# Nanobody design against a Pseudomonas aeruginosa GspH/FimT family protein

The starting design is a 115-residue nanobody (VHH) that meets its target, a GspH/FimT family protein from Pseudomonas aeruginosa, with all three CDR loops and part of its framework. All structures and effects on binding described here are computed, not measured. Numbering runs sequentially along each chain and follows no antibody scheme.

Target sequence: MSRATRDSLTSHLMAARASSIQNGVIIEVCGSGDGSTCSEEWHLGWFSRNDRSQQILARHENTSRTDIHWRGFDKRLRYLPNGTSPTGNGRFFECKDDRIEWQLVLNRQGRLRVAGKSENKKLSYLCSRR

Starting design: QVQLVESGGALVQPGGSLRLSCAASGFTFPIDVMRWYRQAPGKEREWVAGMDVIIGATSYEDSVKGRFTISRDDARNTVYLQMNSLKPEDTAVYYCNVYGPRDYWGQGTQVTVSS

This is the structural model for those sequences.
Amino acid sequence: MSRATRDSLTSHLMAARASSIQNGVIIEVCGSGDGSTCSEEWHLGWFSRNDRSQQILARHENTSRTDIHWRGFDKRLRYLPNGTSPTGNGRFFECKDDRIEWQLVLNRQGRLRVAGKSENKKLSYLCSRR
Amino acid sequence: QVQLVESGGALVQPGGSLRLSCAASGFTFPIDVMRWYRQAPGKEREWVAGMDVIIGATSYEDSVKGRFTISRDDARNTVYLQMNSLKPEDTAVYYCNVYGPRDYWGQGTQVTVSS
Repeated sequence: MSRATRDSLTSHLMAARASSIQNGVIIEVCGSGDGSTCSEEWHLGWFSRNDRSQQILARHENTSRTDIHWRGFDKRLRYLPNGTSPTGNGRFFECKDDRIEWQLVLNRQGRLRVAGKSENKKLSYLCSRR
Repeated sequence: QVQLVESGGALVQPGGSLRLSCAASGFTFPIDVMRWYRQAPGKEREWVAGMDVIIGATSYEDSVKGRFTISRDDARNTVYLQMNSLKPEDTAVYYCNVYGPRDYWGQGTQVTVSS
């Protein structure tokens, strides 16, 4: 279930980036509980939208309720028309029992990588609730 | 205790400059990203700038790019926001943020740009 959620998020982000490039627009990606309001509630779902027009491109409801977080420069992730992400030094990660199950690391060029087990172990403090 | 302390907010004229400081103390985990937010009266808190303190990468909100510069004191967990060419729309309470096991916020420092 958590791998399926990670893969869905990966696909959503790749599609958002492709859209920003193809259409020459800024695309925002936000966590959201209602699919239209930008929030930090990634565990409930996420959506992508055109920044200027506010048109929603895609939505995903996180029905598995995996505990997903985004840690970056802003609560939103934005793709520019050239495919870069100015807030892209950041990471998505899933917390389970105070440990990271997986991470997707986004760089400023808008590229994603899956973090290895050692990196996940080192950063598991991000899942502490103290 | 974990603390973030902002300082340097003041009343300035349009076109003026200010330097804000954010000092972090009491953290028991590595700090990897420090951020500046601001909140104008009647508006939502908005992101202004951020720094990945490990690699020194920075990013800025479009309306402040070229006018604001975030920097770091490597010897201390202190981040600065140099604000140049200030405009009335920059008037806000400025907050420092550190992202760890949860979000940590300072109390804020008031910046007022008035003509």

The starting interface centers on target Phe73, which lies against binder Val33, Arg35, Trp47 and Ser59. The last three also hydrogen-bond to the target backbone, at Gly72, Phe73 and Pro86 respectively, and Trp47 touches target Asp74 and Thr87. In CDR1, Phe29 and Pro30 rest on target Tyr125. In CDR3, Tyr99 lies against target Arg71 and hydrogen-bonds to it through its own backbone, while Asp103 sits near the like charge of target Glu40.

1. R35F, in CDR1, is predicted to bind worse than the starting design, which remains the parent sequence. Binder Arg35 hydrogen-bonds to the backbone of target Gly72 and leans on Phe73. A phenyl ring cannot donate that bond, which may explain the loss, but the variant cannot be placed reliably on the target, so its contacts are unknown.

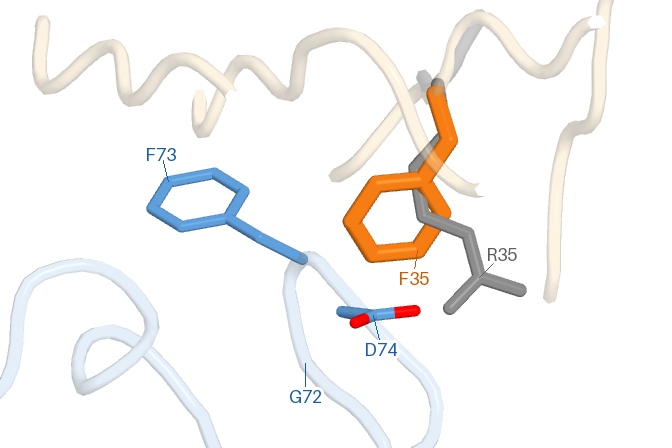
R35F laid onto the parent's pose, with the old side chain in gray, the new one in orange and target Gly72, Phe73 and Asp74 in blue. Dashes in these pictures mark polar contacts in a single prediction; the text goes by what most predictions agree on, which may be fewer bonds.

2. G50F/Y99F is computed to be unfavorable and is dropped. In the parent, Gly50 of CDR2 just grazes target Phe73, and Tyr99 of CDR3 contacts target Arg71. The variant adds a ring at the first site and removes a hydroxyl at the second. Crowding near Phe73 is plausible, but the modelled pose is uncertain and neither substitution is tested alone.

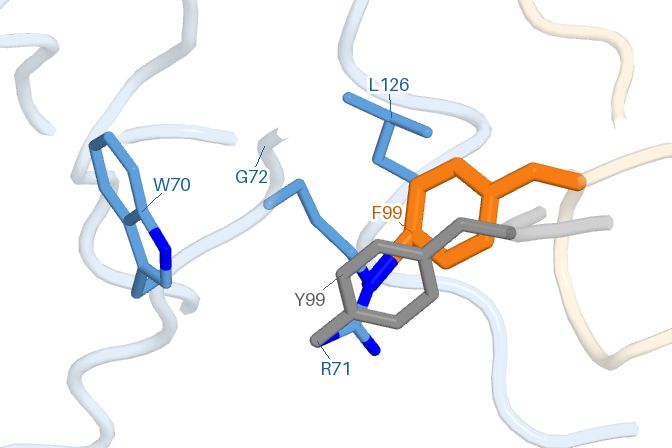
Y99F beside target Trp70, Arg71, Gly72 and Leu126.

3. G50I/P101Q is also predicted to bind worse, leaving the parent sequence unchanged. Isoleucine adds a branched side chain where glycine skims target Phe73. Glutamine replaces a rigid CDR3 proline that has only faint contact with target Ser128. Either added bulk or a looser loop could be responsible, and there is no dependable pose to decide between them.

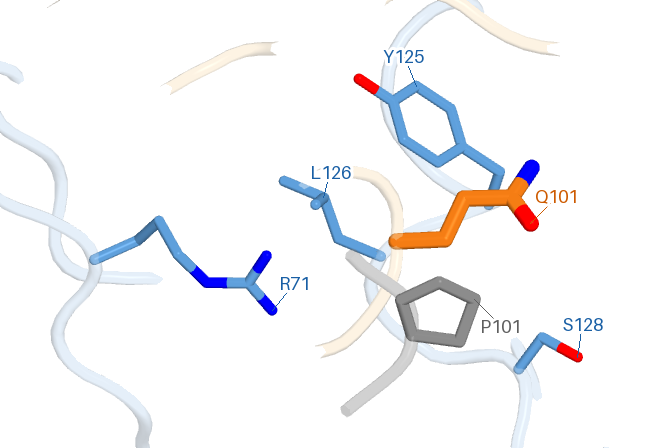
P101Q laid onto the parent's pose, with target Arg71, Tyr125, Leu126 and Ser128.

4. M34I/A57S is predicted to bind better and becomes the parent sequence. In CDR2, Ala57 only brushes target Phe73 and Asn89, whereas serine, with its small added hydroxyl, hydrogen-bonds to Asn89. Position 34 in CDR1 has no consistent target contact as either methionine or isoleucine. The new bond is the visible explanation, although an indirect contribution from Ile34 cannot be excluded.

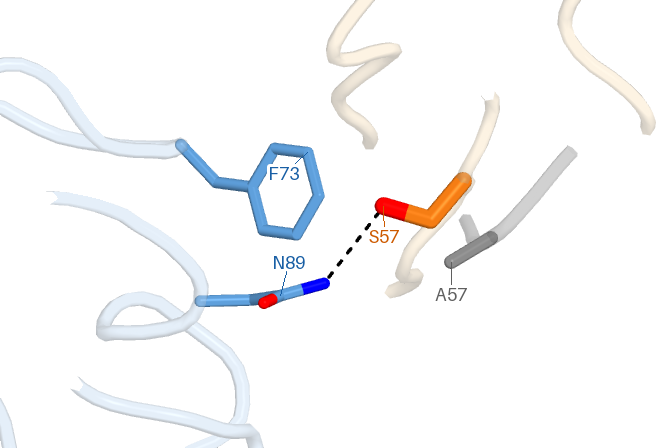
A57S with target Phe73 and Asn89.

5. G100S, in CDR3, leaves predicted binding about the same and is not kept. The backbone of binder Gly100 hydrogen-bonds to target Arg71, while serine makes only marginal contact there. Binder Trp47 also loses its packing against target Asp74. These losses do not explain the neutral result.

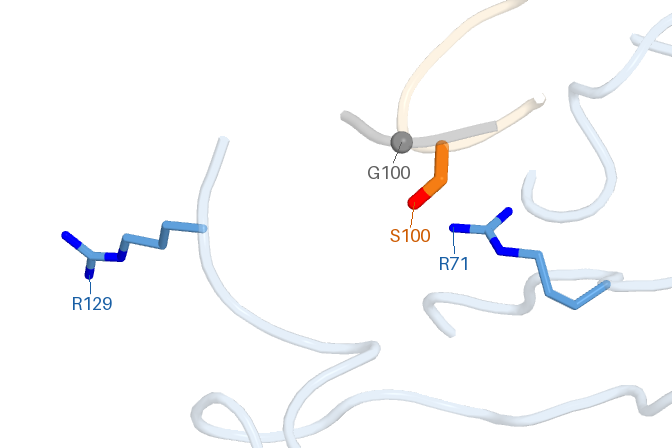
G100S with target Arg71 and Arg129.

6. F29Y/I55E is computed to be strongly favorable, and both substitutions are carried forward. In CDR2, Ile55 hardly reaches target Asn89, but glutamate forms a salt bridge with target Arg91, matching an acid to an arginine-rich surface. In CDR1, Phe29 has no stable contact in the parent, whereas tyrosine rests on target Arg129. Binder Ser59 gains contact with target Arg108, and binder Pro30 leaves target Tyr125. Both substitutions may contribute; this variant cannot divide the credit.

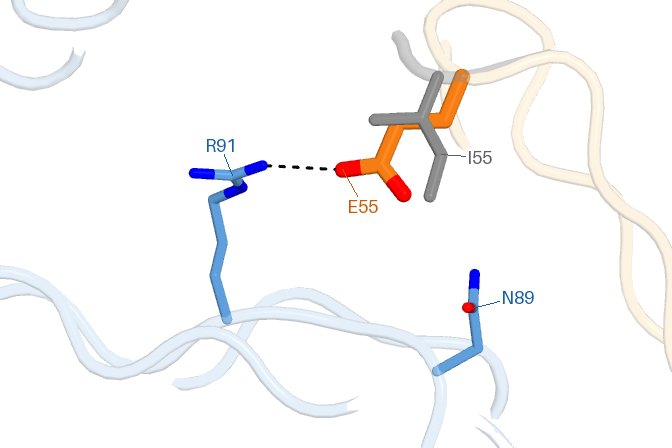
I55E with target Asn89 and Arg91.

7. E55A/Y99V is predicted to bind worse and is set aside. Ala55 gives up the salt bridge to target Arg91 and only skims Asn89. Val99 still contacts target Arg71, but binder Asp52 loses its salt bridge to that residue. Framework Tyr37 and Trp47 lose packing against target Asp74 and Pro86, respectively. Gains elsewhere, including a salt bridge from binder Arg35 to target Glu40, apparently fail to compensate.

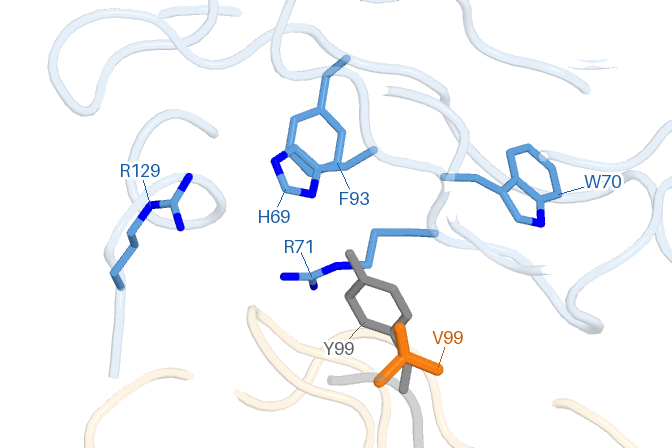
Y99V among target His69, Trp70, Arg71, Phe93 and Arg129.

8. P101L is computed to be roughly neutral, so the parent sequence keeps proline. Binder Pro101 rests against target Arg130, while leucine finds no lasting contact. This suggests that the contact with the very end of the target chain contributes little.

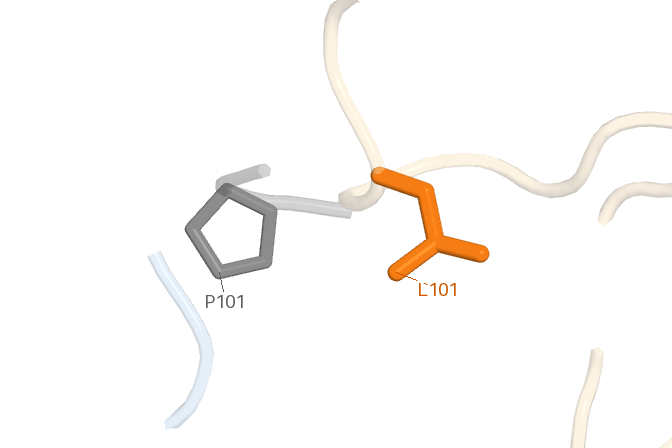
P101L, with the parent binder laid onto the variant's pose.

9. D32Q, in CDR1, is predicted to bind far worse and is discarded. Binder Asp32 forms salt bridges with target Arg71 and Arg129. Neutral glutamine makes neither and merely grazes target Leu123 and Tyr125. Binder Tyr29 moves from target Arg129 to Tyr125, binder Val33 leaves target Arg71, and binder Tyr37 loses its hydrogen bond to target Asp74. The negative charge appears to organize this side of the interface.

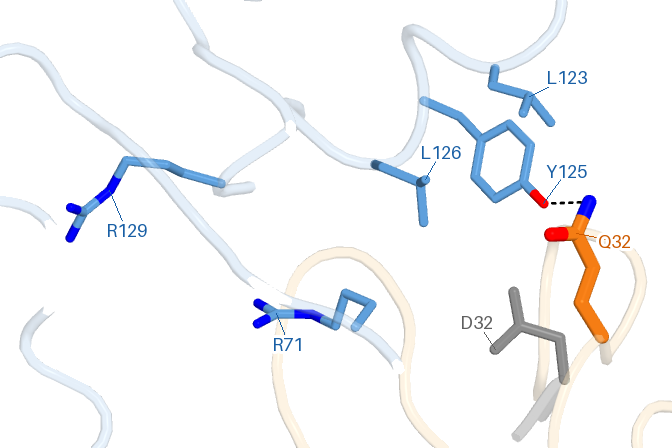
D32Q with target Arg71, Leu123, Tyr125, Leu126 and Arg129.

10. E55I, which restores the starting residue, is computed to be unfavorable, and Glu55 stays. Isoleucine has only slight contact with target Arg91 in place of the salt bridge, and binder Ser59 loses target Arg108. Because Tyr29 is retained, this variant isolates Glu55 as a contributor to the predicted gain in variant 6, probably through its charge.

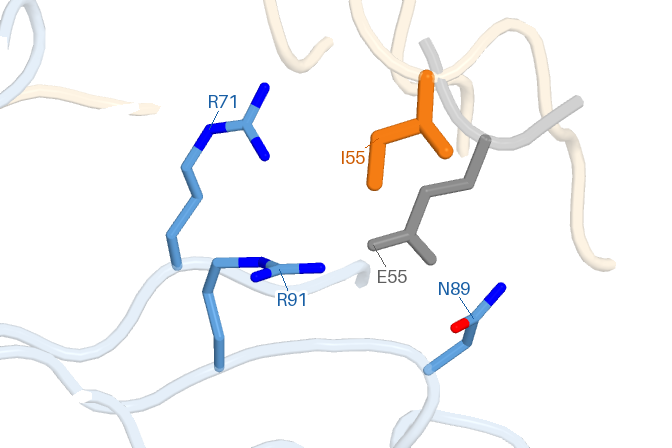
E55I with target Arg71, Asn89 and Arg91.

11. With R35G, the nanobody is predicted to bind worse, so arginine is retained. Binder Arg35 hydrogen-bonds to the backbone of target Gly72 and Phe73 and lies against Phe73 and Asp74. Glycine keeps none of this, and the pose shifts: binder Tyr29 and Pro30 settle on target Tyr125, while binder Asp32 loses its salt bridges. Binder Tyr37 picks up a bond to the target Phe73 backbone, but the long arginine side chain seems needed to hold the nanobody in register.

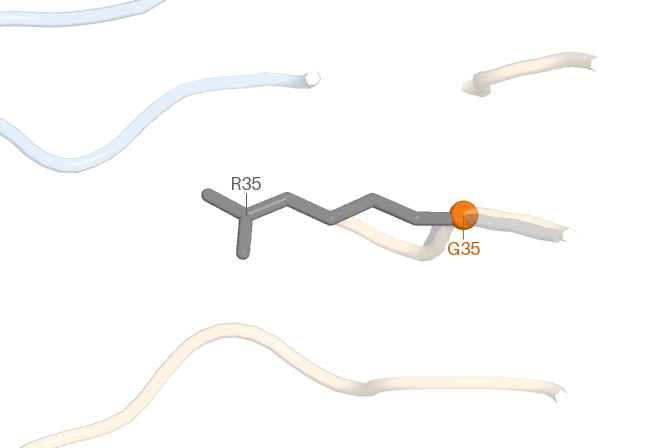
R35G, with the parent binder superimposed on the variant's pose.

12. Y99T is computed to be strongly unfavorable and is not adopted. Binder Tyr99 lies against target Arg71, which the short threonine scarcely reaches. Binder Pro30 regains target Tyr125, but the salt bridge from binder Asp52 to Arg71 disappears, as it does in the Val99 variant. The broad aromatic ring may help position that arginine for its other partners.

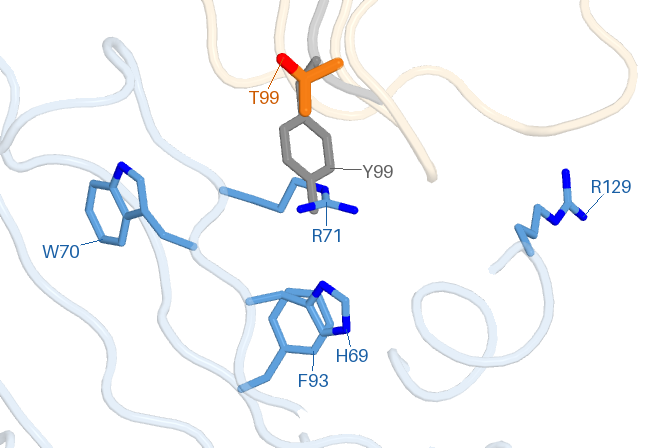
Y99T among target His69, Trp70, Arg71, Phe93 and Arg129.

13. D52N, in CDR2, is predicted to bind better and joins the parent sequence. Asparagine gives up the salt bridge to target Arg71 but hydrogen-bonds to the backbone of target Arg71 and Asn89, still touching Phe73. Unlike a carboxylate, its amide can donate hydrogen bonds, which probably suits this stretch of backbone. Binder Asp32 and Ile54 gain packing against Arg71. Target Glu40 forms a salt bridge with binder Arg35 and is no longer close to binder Asp103.

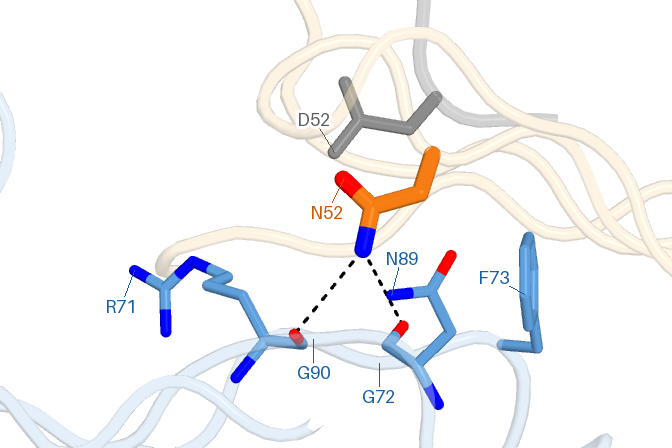
D52N with target Arg71, Gly72, Phe73, Asn89 and Gly90.

14. G100S, repeated on the current parent sequence, is predicted to bind far worse and is rejected. Glycine lightly touches target Arg71 and Arg129, and serine holds no regular contact. The cost appears indirect: binder Asp32 loses its salt bridge to target Arg129, binder Asn52 loses its bond to the target Arg71 backbone, and binder Asp103 again approaches target Glu40. Comparison with variant 5 shows that a substitution tolerated in one background can be costly in another.

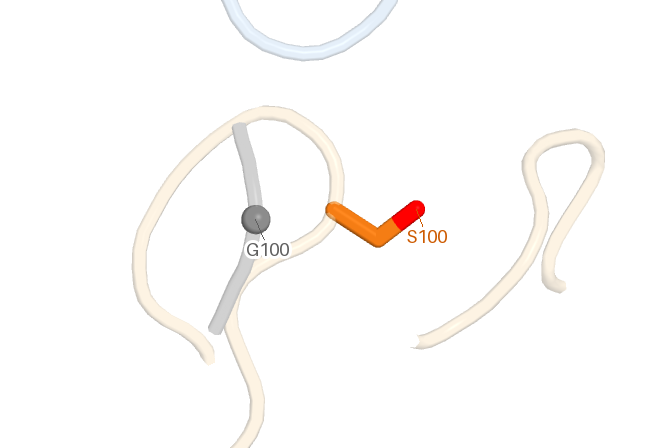
G100S, with the parent binder laid onto the variant's pose.

15. T58Q/G100D is computed to be unfavorable, and the parent sequence stands. In CDR2, the backbone hydrogen bond from Thr58 to target Arg108 is lost, and glutamine only brushes target Phe73. Asp100 gains salt bridges to target Arg71 and Arg129, yet binder Asp32 and Tyr99 both stop packing against Arg71. The new acid may compete for arginines that already have partners, though its effect cannot be separated from that of Gln58.

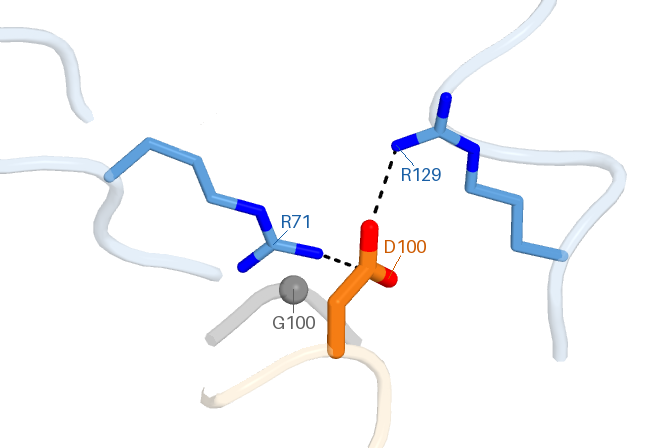
G100D with target Arg71 and Arg129.

16. G50E/G100P is predicted to bind far worse and is not carried forward. Both glycines make only light contact, Gly50 with target Phe73 and Gly100 with target Arg71 and Arg129. Glutamate would bring bulk and charge beside the phenyl ring, and proline would restrict the CDR3 backbone. Both explanations are tentative, since no reliable pose is obtained.

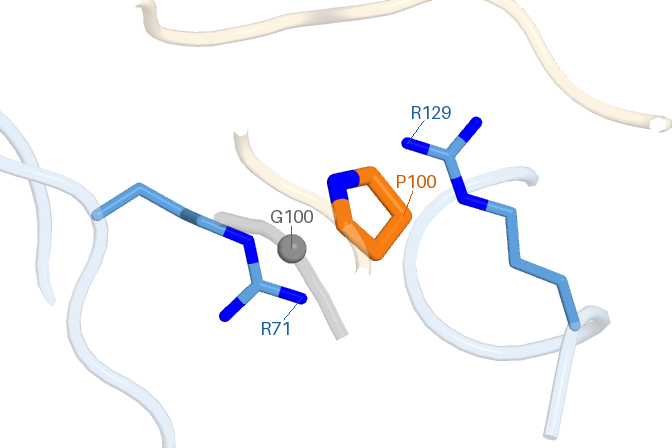
G100P laid onto the parent's pose, with target Arg71 and Arg129.

17. I54D, in CDR2, is computed to be strongly unfavorable, so isoleucine stays. Binder Ile54 nestles against target Arg71, Arg91 and Leu126, while aspartate makes no persistent contact. The salt bridges from binder Asp32 to target Arg129 and from binder Arg35 to target Glu40 are also lost. Despite the nearby positive charges, this site seems to prefer a nonpolar side chain that can lie against leucine and the aliphatic stems of the arginines.

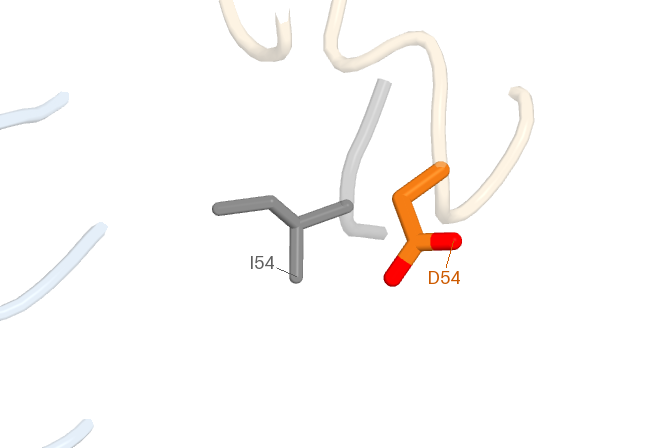
I54D, with the parent binder superimposed on the variant's pose.

18. S59Y, in CDR2, is predicted to bind far worse and is dropped. Serine touches target Phe73 and hydrogen-bonds to the backbone of target Pro86. Tyrosine contacts target Phe73, Pro86 and Arg108 but lacks that bond. Binder Asn52 also loses its bond to the target Asn89 backbone, and binder Asp32 its packing against target Arg71. The larger ring probably disturbs a close fit that serine allows.

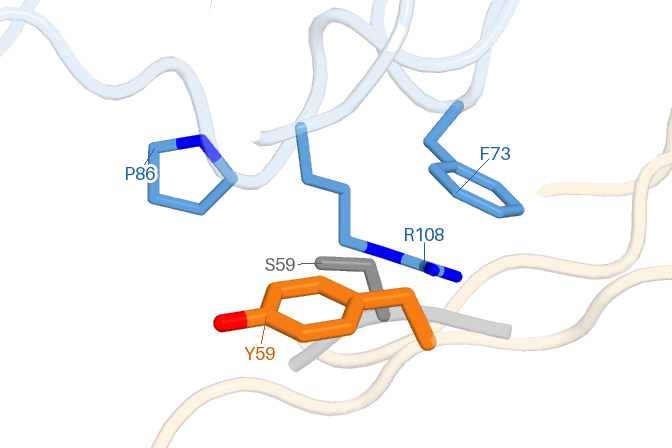
S59Y with target Phe73, Pro86 and Arg108.

The best design overall is variant 13, which carries F29Y/M34I/D52N/I55E/A57S. It is predicted to bind far better than the starting design, and its interface is modelled with confidence.

Final design: QVQLVESGGALVQPGGSLRLSCAASGFTYPIDVIRWYRQAPGKEREWVAGMNVIEGSTSYEDSVKGRFTISRDDARNTVYLQMNSLKPEDTAVYYCNVYGPRDYWGQGTQVTVSS

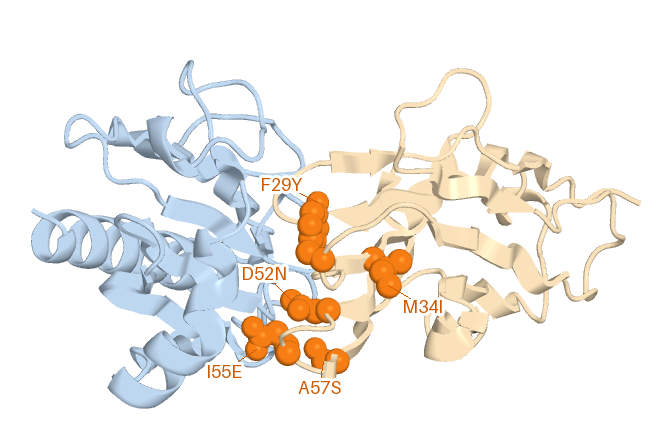
The whole final complex, with the target in pale blue, the binder in pale orange and side chains that differ from the start as orange spheres.

The predictions favor a binder that surrounds target Phe73 and hydrogen-bonds to the loops around it. Binder Arg35 and Trp47 supply large side chains that both pack and bond to the target backbone, and binder Tyr37 bonds to target Asp74. Compact polar residues suit CDR2: a neutral amide at 52, serine at 59 and probably serine at 57.

The target's arginines call for both charge and packing. The favored acids are binder Asp32, facing target Arg71 and Arg129, and binder Glu55, facing target Arg91. Beside them, the predictions favor nonpolar Ile54 and aromatic Tyr99 in the binder. Binder Tyr29 rests on target Arg129, although its separate benefit is not established.

The predictions argue against removing the charges at binder positions 32, 35 and 55, shrinking Tyr99 or placing a large ring at 59. Glycine is the safest choice at 100 and also at 50, where replacements are tested only in pairs. An acid should not be added merely because a target arginine is near: the variants with aspartate at 54 or 100 are predicted to bind worse, and asparagine is favored over aspartate at 52.